Refining a nanobody against an Aeromonas HipA-like protein

The starting design is a 118-residue nanobody modelled against a HipA-like kinase domain-containing protein from Aeromonas. It sits on a largely helical patch of the target and touches it with all three of its binding loops, the CDRs. The structures and binding effects described here are all computed, and none is measured.

Target sequence: MQDIQPKLLTVEPVPYHVTRIIEVMREGSTGARLCECHDGQLYVVKTLDEVTPRQLIAEWVCSHLAQAFGLMTPECRLVEGIPELMKLQGGHSFWDDDTVGFASRFHGNTMAVNMAMARATPSQLKTDILVFDVWIKNGDRTLSDLGGNVNLLFDTASAPPFVVFDHNLALLPEEEDIKIRSNHVFSGDNAGISLNDIATQDEYIERMVQAMSQLPQVIAAIPPHWREEANNQLGGGDIIDDVVMPLLGRFENHFWRWIEL

Starting binder sequence: EVKLVESGGGLVQPGGSLRLSCAASGFKFILHRMGWYRQTPGKQRDLVADILTELRTKYGDSVKGRFTISRDNTKNTVYLQMNSLKPEDTAVYYCAAKRVLREEPDYWGQGTQVTVSS

This is the structural model for those sequences.
């Protein structure tokens, strides 16, 4: 059994300031924007103009969970200043200037994973990503015969070179674990890794517990406006306490049932 | 080989506070939901509180808002901060470890007496 050392998080609660909007990204379904921030670096930015408050919370929480779980992810940040820049450039925003966005670090030397690359992914990494996606209820990592958006990047500068991103459709309690598995890009690809093995399950449970233990700082950094708006749309209760935490807590009980089919 | 060692019990006046500690060894601590149970003579052990992570806790109804459970995985230790103690809190307090996916605790400590009396 390999030692599991999930990555320790560094959560930056202070938003970076966007200094320039470069373009709208064409490769995504959400219309995210490529932006430069005050650090001179490029980010893919999502705001309430493109996605819901719940989806921003999912991006923030799941990007950090992926990192803590031991997957390669782009660095993520909170950002501000986009509504002001849009007004100056002749655009418009439906939200107040105080609205904080989600940003993930852009790396220009990446490419979307195609079927041949997906097939070549190491078996342990395929299994890790499948288990993670079922855990966070991410049903949006799929690939068809005609291609698609698998929400994986190949980055030769990364080790391993497969980078997970785009978790805005995760954390949906209505999604069935069996459906997530069956539609997953790595569905049925268990090359010698048995999820029925108790030691394998214990290893994943330990990774999940360690990731969850780092979650308080991630939750504390959620912009209050995102959480308040998500709670309003929920119609009572709290999105974190009543939806996200029970969903993630499934690993304590009957989580592994989805592998029995 | 498995050890759960409680400490911090004692006699305290109503409205007072105590902090219980339980040092664990001999099992994979991070895979266990750690908890405190209490028992009065002639009654079954009742769950007081348990914890897997800071955000994954349960409390018995009679102690919500007064007791706080916490754990330190680097020291393999679980704590119970007991505030606003009442005579009804008088009991033997047991540390317990329940492996994730199990219904009942696997391991129990010897217990520590907490007495709330003027």
């Amino acid at each position: 059994m390999q030692d599991i050392q999930p990555k320790l998080l560094t959560v930056e609660p202070v938003p970076y300031h966007v200094t320039r909007i470069i373009e709208v990204m064409r490769e995504g379904s959400t219309g995210a924007r490529l932006c430069e921030c005050h650090d001179g670096q490029l980010y893919v930015v999502k705001t309430l103009d493109e996605v819901t408050p719940r989806q921003l919370i999912a991006e923030w929480v799941c990007s950090h969970l992926a990192q803590a779980f031991g997957l390669m992810t782009p660095e993520c940040r909170l950002v501000e200043g986009i509504p002001e820049l849009m007004k100056l450039q002749g655009g418009h925003s439906f939200w107040d200037d105080d609205t904080v966005g989600f940003a993930s670090r852009f790396h220009g030397n990446t490419m979307a994973v195609n079927m041949a690359m997906a097939r070549a992914t190491p078996s342990q990494l395929k299994t890790d990503i499948l288990v993670f996606d079922v855990w966070i209820k991410n049903g949006d990592r799929t690939l068809s015969d005609l291609g698609g958006n698998v929400n994986l990047l190949f980055d030769t500068a990364s080790a391993p070179p497969f980078v997970v991103f785009d978790h805005n459709l995760a954390l949906l309690p209505e999604e069935e674990d069996i459906k997530i598995r069956s539609n997953h890009v790595f569905s049925g690809d268990n090359a010698g890794i048995s999820l029925n093995d108790i030691a394998t399950q214990d290893e994943y449970i330990e990774r999940m517990v360690q990731a969850m233990s780092q979650l308080p700082q991630v939750i504390a950094a959620i912009p209050p406006h995102w959480r308040e708006e998500a709670n309003n749309q929920l119609g009572g209760g709290d999105i974190i306490d009543d939806v996200v935490m029970p969903l993630l807590g499934r690993f304590e009980n009957h989580f592994w049932r989805w592998i029995e089919l | 080989e498995v050890k759960l060692v409680e400490s911090g019990g004692g006699l305290v006046q109503p409205g007072g506070s105590l902090r219980l500690s339980c040092a664990a060894s001999g099992f994979k601590f991070i895979l266990h939901r750690m908890g405190w149970y209490r028992q009065t003579p002639g009654k079954q052990r009742d769950l007081v509180a348990d914890i897997l992570t800071e955000l994954r806790t349960k409390y018995g109804d009679s102690v919500k808002g007064r007791f706080t459970i916490s754990r330190d995985n680097t020291k393999n230790t679980v704590y119970l901060q007991m505030n606003s103690l009442k005579p009804e809190d008088t009991a033997v307090y047991y540390c317990a470890a329940k492996r994730v996916l199990r219904e009942e605790p696997d391991y129990w400590g010897q217990g520590t007496q907490v007495t709330v009396s003027s």

Numbering is sequential along each chain and follows no antibody scheme. The binder's K28, R33 and R99 form salt bridges with the target's E206, E252 and D202, respectively. In CDR1, I30 and L31 lie along the target helix between D202 and Q210. CDR2, from L52 to R56, covers a neighbouring surface that includes the target's M212, P216 and F251. In CDR3, V100 and L101 rest against the target's E252.

The first trial changes the binder's L101 to isoleucine. Here L101I keeps predicted binding about steady. The leucine touches the target's E252 and N253, and its backbone forms a hydrogen bond with that of E252. Isoleucine, which branches closer to the backbone, keeps the bond and the N253 contact but no longer leans on E252. That loss appears to cost little, and the starting design is retained.

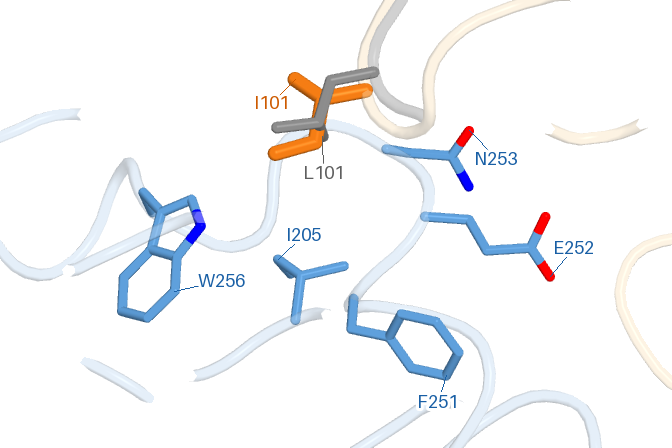
L101I, with the old side chain in gray, the new one in orange and target residues I205, F251, E252, N253 and W256 in blue. Dashes in these pictures mark polar contacts in a single prediction; the text goes by what most predictions agree on, which may be fewer bonds.

Predicted affinity following L31K, in CDR1, turns out far lower. The leucine lies against the target's D202, I205 and E206. A lysine might seem a natural partner for those acids, but the variant cannot be placed reliably on the target, so there are no new contacts to interpret. One possibility is that the site needs a nonpolar group against I205 more than it needs a charge. Leucine stays.

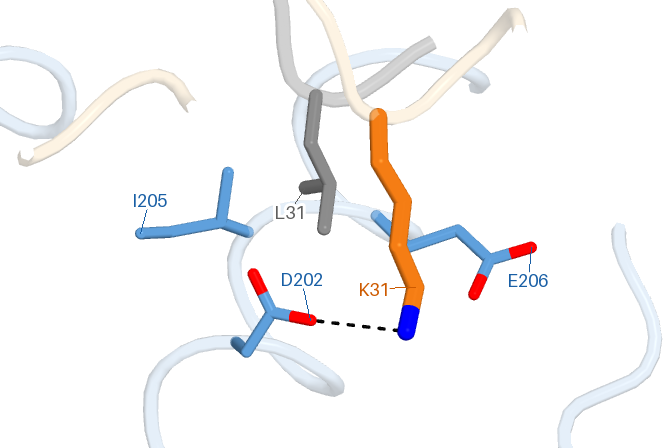
L31K with target residues D202, I205 and E206.

The I30N variant, one position earlier in the loop, is predicted to bind less strongly. Isoleucine rests on the target's E206, V209 and Q210, whereas asparagine only grazes V209. The binder's L31 also loses contact with the target's D202. A polar amide is probably a poor match for the valine, and the substitution is dropped.

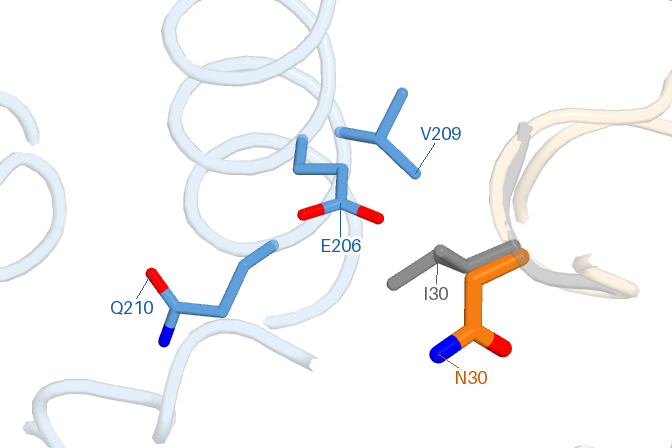
I30N with target residues E206, V209 and Q210.

In CDR3, L101P is expected to leave the binder about as potent at binding as the best design so far. Proline keeps the contacts with the target's E252 and N253, but it has no backbone NH to donate, and the hydrogen bond to E252 disappears. This suggests that the bond is dispensable, or that proline's rigidity makes up for it. Leucine is kept.

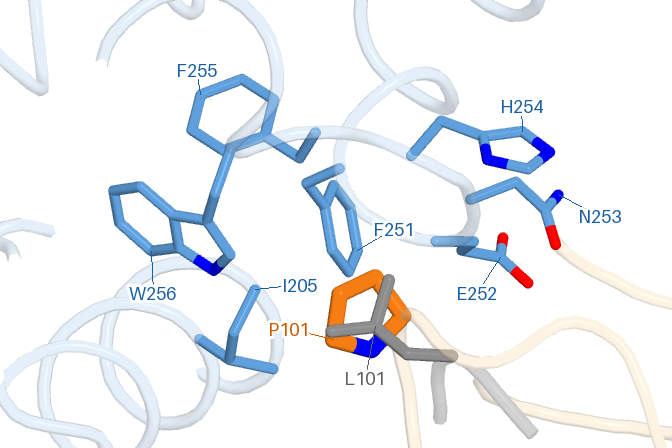
L101P with target residues I205, F251, E252, N253, H254, F255 and W256.

At the same position, L101G makes the modelled binder scarcely more or less sticky toward the target. Glycine preserves the backbone hydrogen bond with the target's E252 and gives up leucine's packing against E252 and N253. Since the whole side chain can go with little effect, it probably contributes little. The starting design remains the best so far.

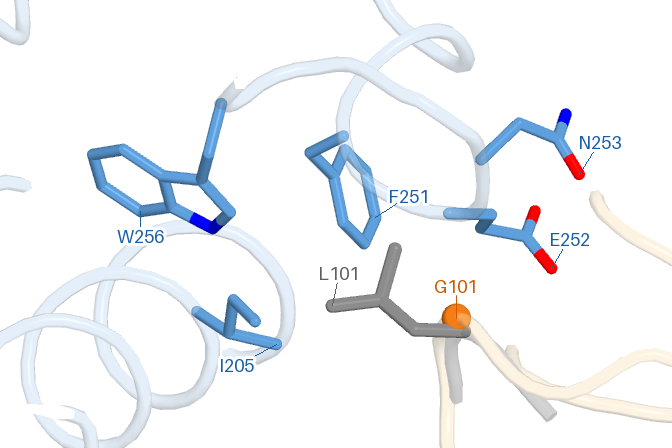
L101G with target residues I205, F251, E252, N253 and W256.

For the L55F variant, in CDR2, the computed strength of binding shrinks. Leucine sits on a hydrophobic patch formed by the target's L215, P216 and M245. Phenylalanine touches all of these and reaches I219 as well, so the contacts alone do not explain the decline. The rigid ring may fit less comfortably despite its longer reach. Leucine stays.

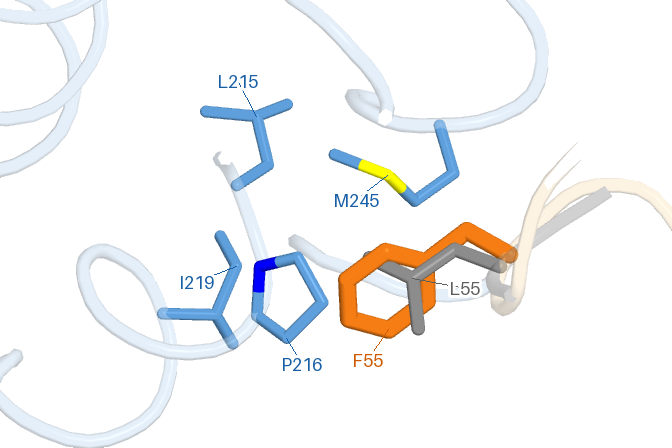
L55F with target residues L215, P216, I219 and M245.

The next trial exchanges one basic residue for another in CDR3. Here R99K raises predicted binding. Both arginine and lysine form a salt bridge with the target's D202, so no new partner accounts for the gain. Lysine's compact charged tip may suit the local geometry better than arginine's broad, flat one. R99K is carried forward, and this variant becomes the best design so far.

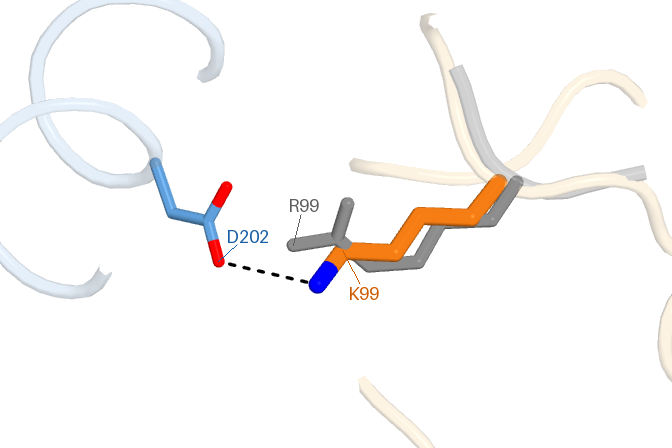
R99K with target residue D202.

On that background, computed affinity following L31F turns out far lower. The ring keeps the target's E206 and reaches V209, but gives up leucine's contacts with D202 and I205. Next door, the binder's I30 loses its hold on the target's E206, V209 and Q210. The extra bulk seems to unseat this part of CDR1, a reminder to check the neighbours of any changed residue. L31F is discarded.

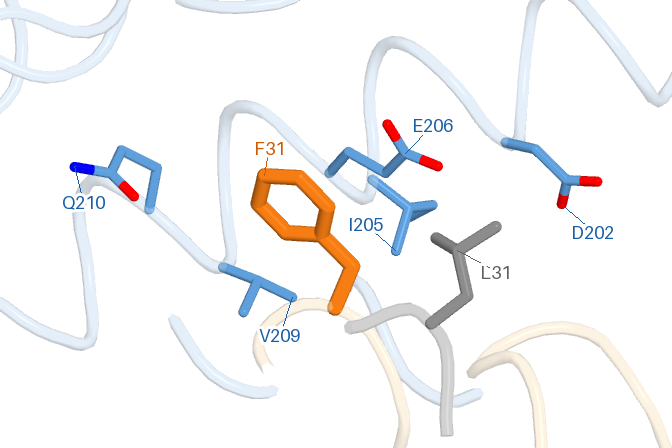
L31F with target residues D202, I205, E206, V209 and Q210.

The I30K variant is expected to bind much less strongly. In the best design so far, isoleucine touches the target's D3, E206, V209 and Q210. Lysine merely brushes V209 and Q210 and forms no salt bridge with the nearby acids, while the binder's L55 loses contact with the target's L215. As with asparagine, a polar side chain seems unable to replace isoleucine's close fit. Isoleucine is kept.

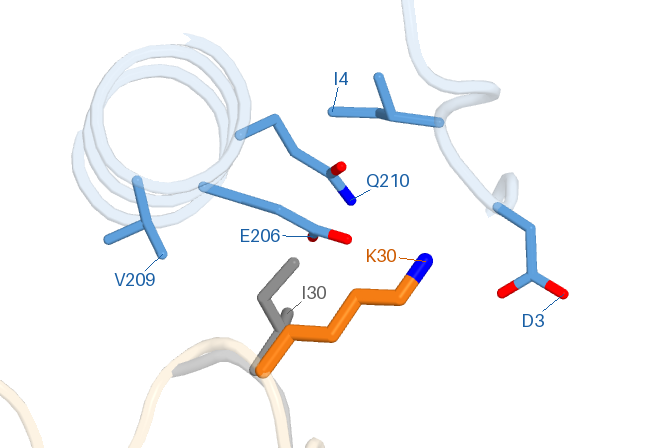
I30K with target residues D3, I4, E206, V209 and Q210.

R56L+T57I+R102S, spanning CDR2 and CDR3, is predicted to make the binder more potent at binding than the best design so far. The binder's R56 touches the target's M212, donates a hydrogen bond to the backbone of M245 and forms a salt bridge with E252. Leucine gives up those polar interactions and settles against the target's M212 and F251. Binder positions 57 and 102 make no lasting contact with the target before or after.

Covering nonpolar surface may be worth more here than arginine's bonds, which come at the cost of stripping water from a charged group. However, the substitutions arrive together, so none can be given the credit alone. All three are carried forward alongside R99K.

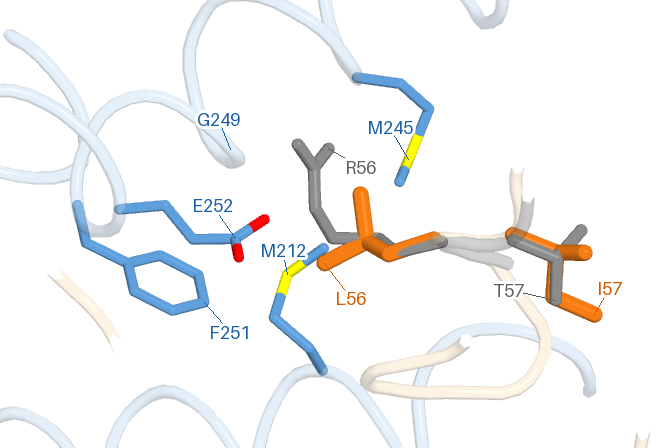
R56L+T57I with target residues M212, M245, G249, F251 and E252.

Added to this design, L52Y in CDR2 makes the modelled binder far less sticky toward the target. Leucine nestles among the target's V209, F251 and E252. With tyrosine, no dependable bound arrangement emerges, so any explanation is tentative. The space may be too tight for a ring, or may offer its hydroxyl no partner. Leucine stays.

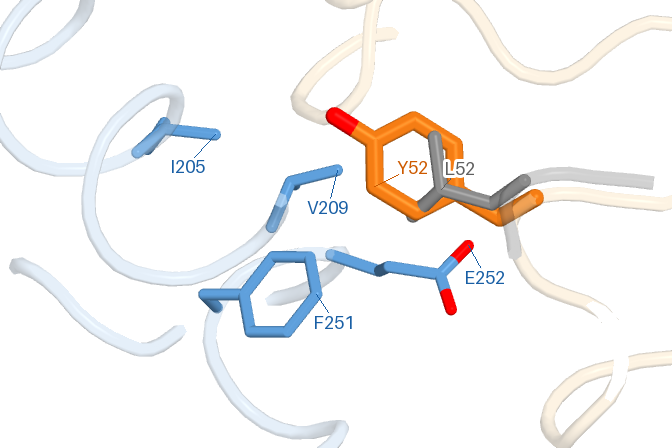
L52Y with target residues I205, V209, F251 and E252.

For the I30Y variant, the predicted strength of binding shrinks sharply. Isoleucine now lies against the target's E206 and V209. Tyrosine leaves V209, touches D3 and Q210 and forms a hydrogen bond with E206. Meanwhile, the binder's L31 trades the target's D202 and I205 for V209, and the binder's K28 loses a hydrogen bond to the backbone of the target's Q2. The new bond apparently cannot repay the disturbance along CDR1, and I30Y is dropped.

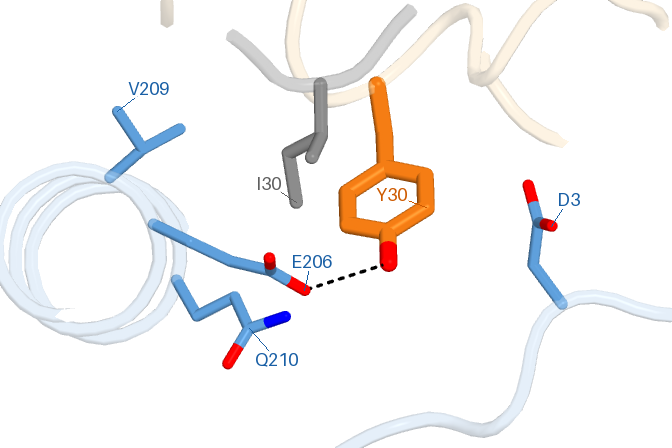
I30Y with target residues D3, E206, V209 and Q210.

The next trial exchanges one basic residue for another in CDR1. Here R33K lowers predicted binding. The salt bridge with the target's E252 survives, and the binder's E54 and L56 gain contacts with the target's P216 and G249, respectively. These changes do not explain the loss, though arginine's reach and forked tip may hold the glutamate better. The exchange that is favored at binder position 99 does not transfer to this site, and R33 is kept.

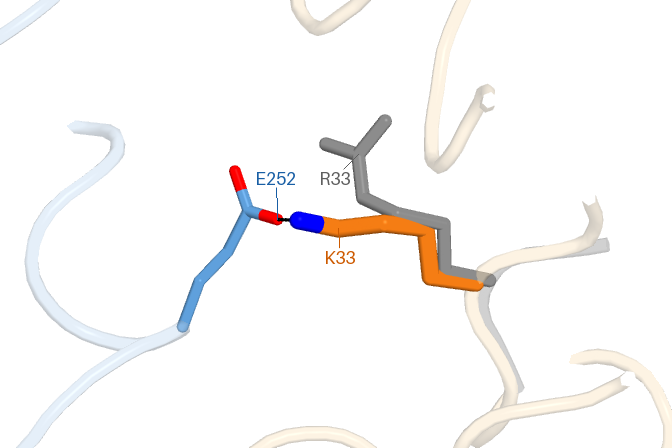
R33K with target residue E252.

Modelled affinity following L31T turns out far lower. Threonine retains the target's E206 but loses D202 and I205. The binder's I30 also parts from the target's E206, and its K28 from the target's M1 and Q2. Taken with the lysine and phenylalanine variants, this suggests that position 31 depends on leucine's size and shape as well as its nonpolar character. Leucine stays.

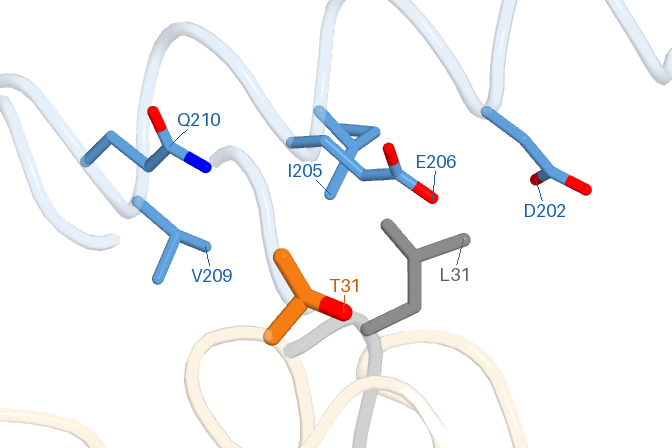
L31T with target residues D202, I205, E206, V209 and Q210.

The T53A variant, in CDR2, is predicted to bind much less strongly. Alanine still touches the target's M212 and S213, as threonine does, so the local contacts offer no explanation. Farther away, the binder's K28 loses its contact with the target's M1, its hydrogen bond to Q2 and its salt bridge with E206. The binder's L31 and L56 pick up the target's V209 and G249, respectively. Threonine may help set the angle at which the whole nanobody sits, and it is retained.

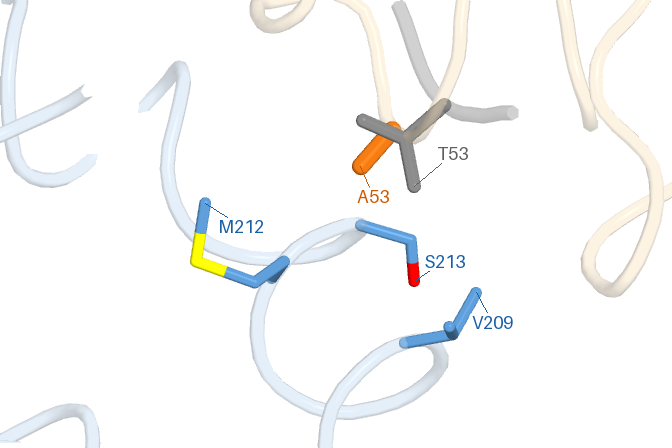
T53A with target residues V209, M212 and S213.

L56M is expected to leave the binder about as potent at binding as the best design so far. Leucine touches the target's M212 and F251, while methionine keeps F251 and exchanges M212 for E252. Either nonpolar side chain seems able to cover the phenylalanine. With no clear gain, leucine is kept.

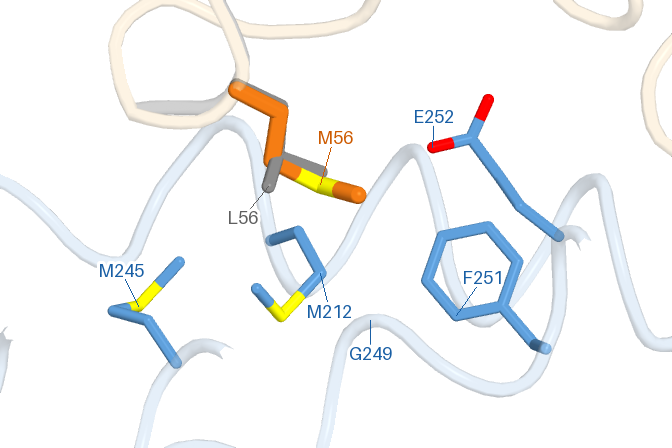
L56M with target residues M212, M245, G249, F251 and E252.

The best design overall carries R56L+T57I+R99K+R102S. It is predicted to bind far more strongly than the starting design, and its interface is modelled with confidence.

Final binder sequence: EVKLVESGGGLVQPGGSLRLSCAASGFKFILHRMGWYRQTPGKQRDLVADILTELLIKYGDSVKGRFTISRDNTKNTVYLQMNSLKPEDTAVYYCAAKKVLSEEPDYWGQGTQVTVSS

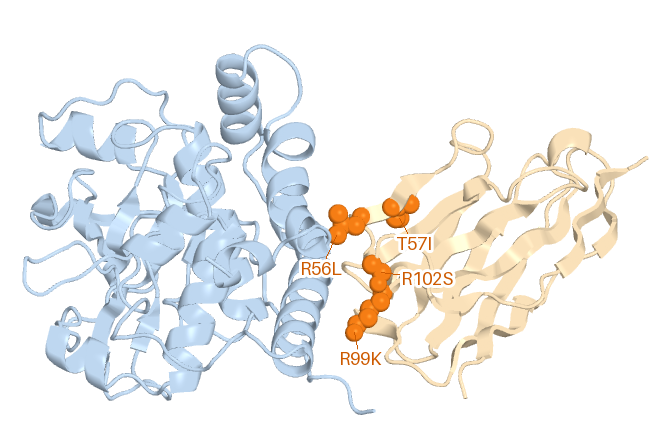
The whole final complex, with the target in pale blue, the binder in pale orange and the side chains changed by R56L+T57I+R99K+R102S as orange spheres.

Against this target, the predictions favor medium-sized aliphatic side chains fitted closely to the helical surface. The binder's I30 and L31 cover the region around the target's I205 and V209, its L52 meets the target's V209 and F251, and its L55 sits on the target's L215, P216 and M245. At binder position 53, threonine is strongly preferred to alanine. At position 56, leucine or methionine suits the target's F251, at least alongside the binder's I57 and S102.

The favored design also pairs the target's acids with basic residues: lysine at binder position 99 for D202, and arginine at position 33 for E252. The binder's K28 bridges to the target's D3 and E206, and its V100 touches the target's I205, F251 and E252, although neither position is tested by substitution. Binder position 101 is tolerant, accepting isoleucine, proline or glycine with little predicted change.

The predictions argue against aromatic rings at binder positions 30, 31, 52 and 55, and against polar or positively charged replacements at 30 and 31, despite the acids nearby. They favor keeping CDR1 seated along its helix over gaining a new contact at the expense of that fit.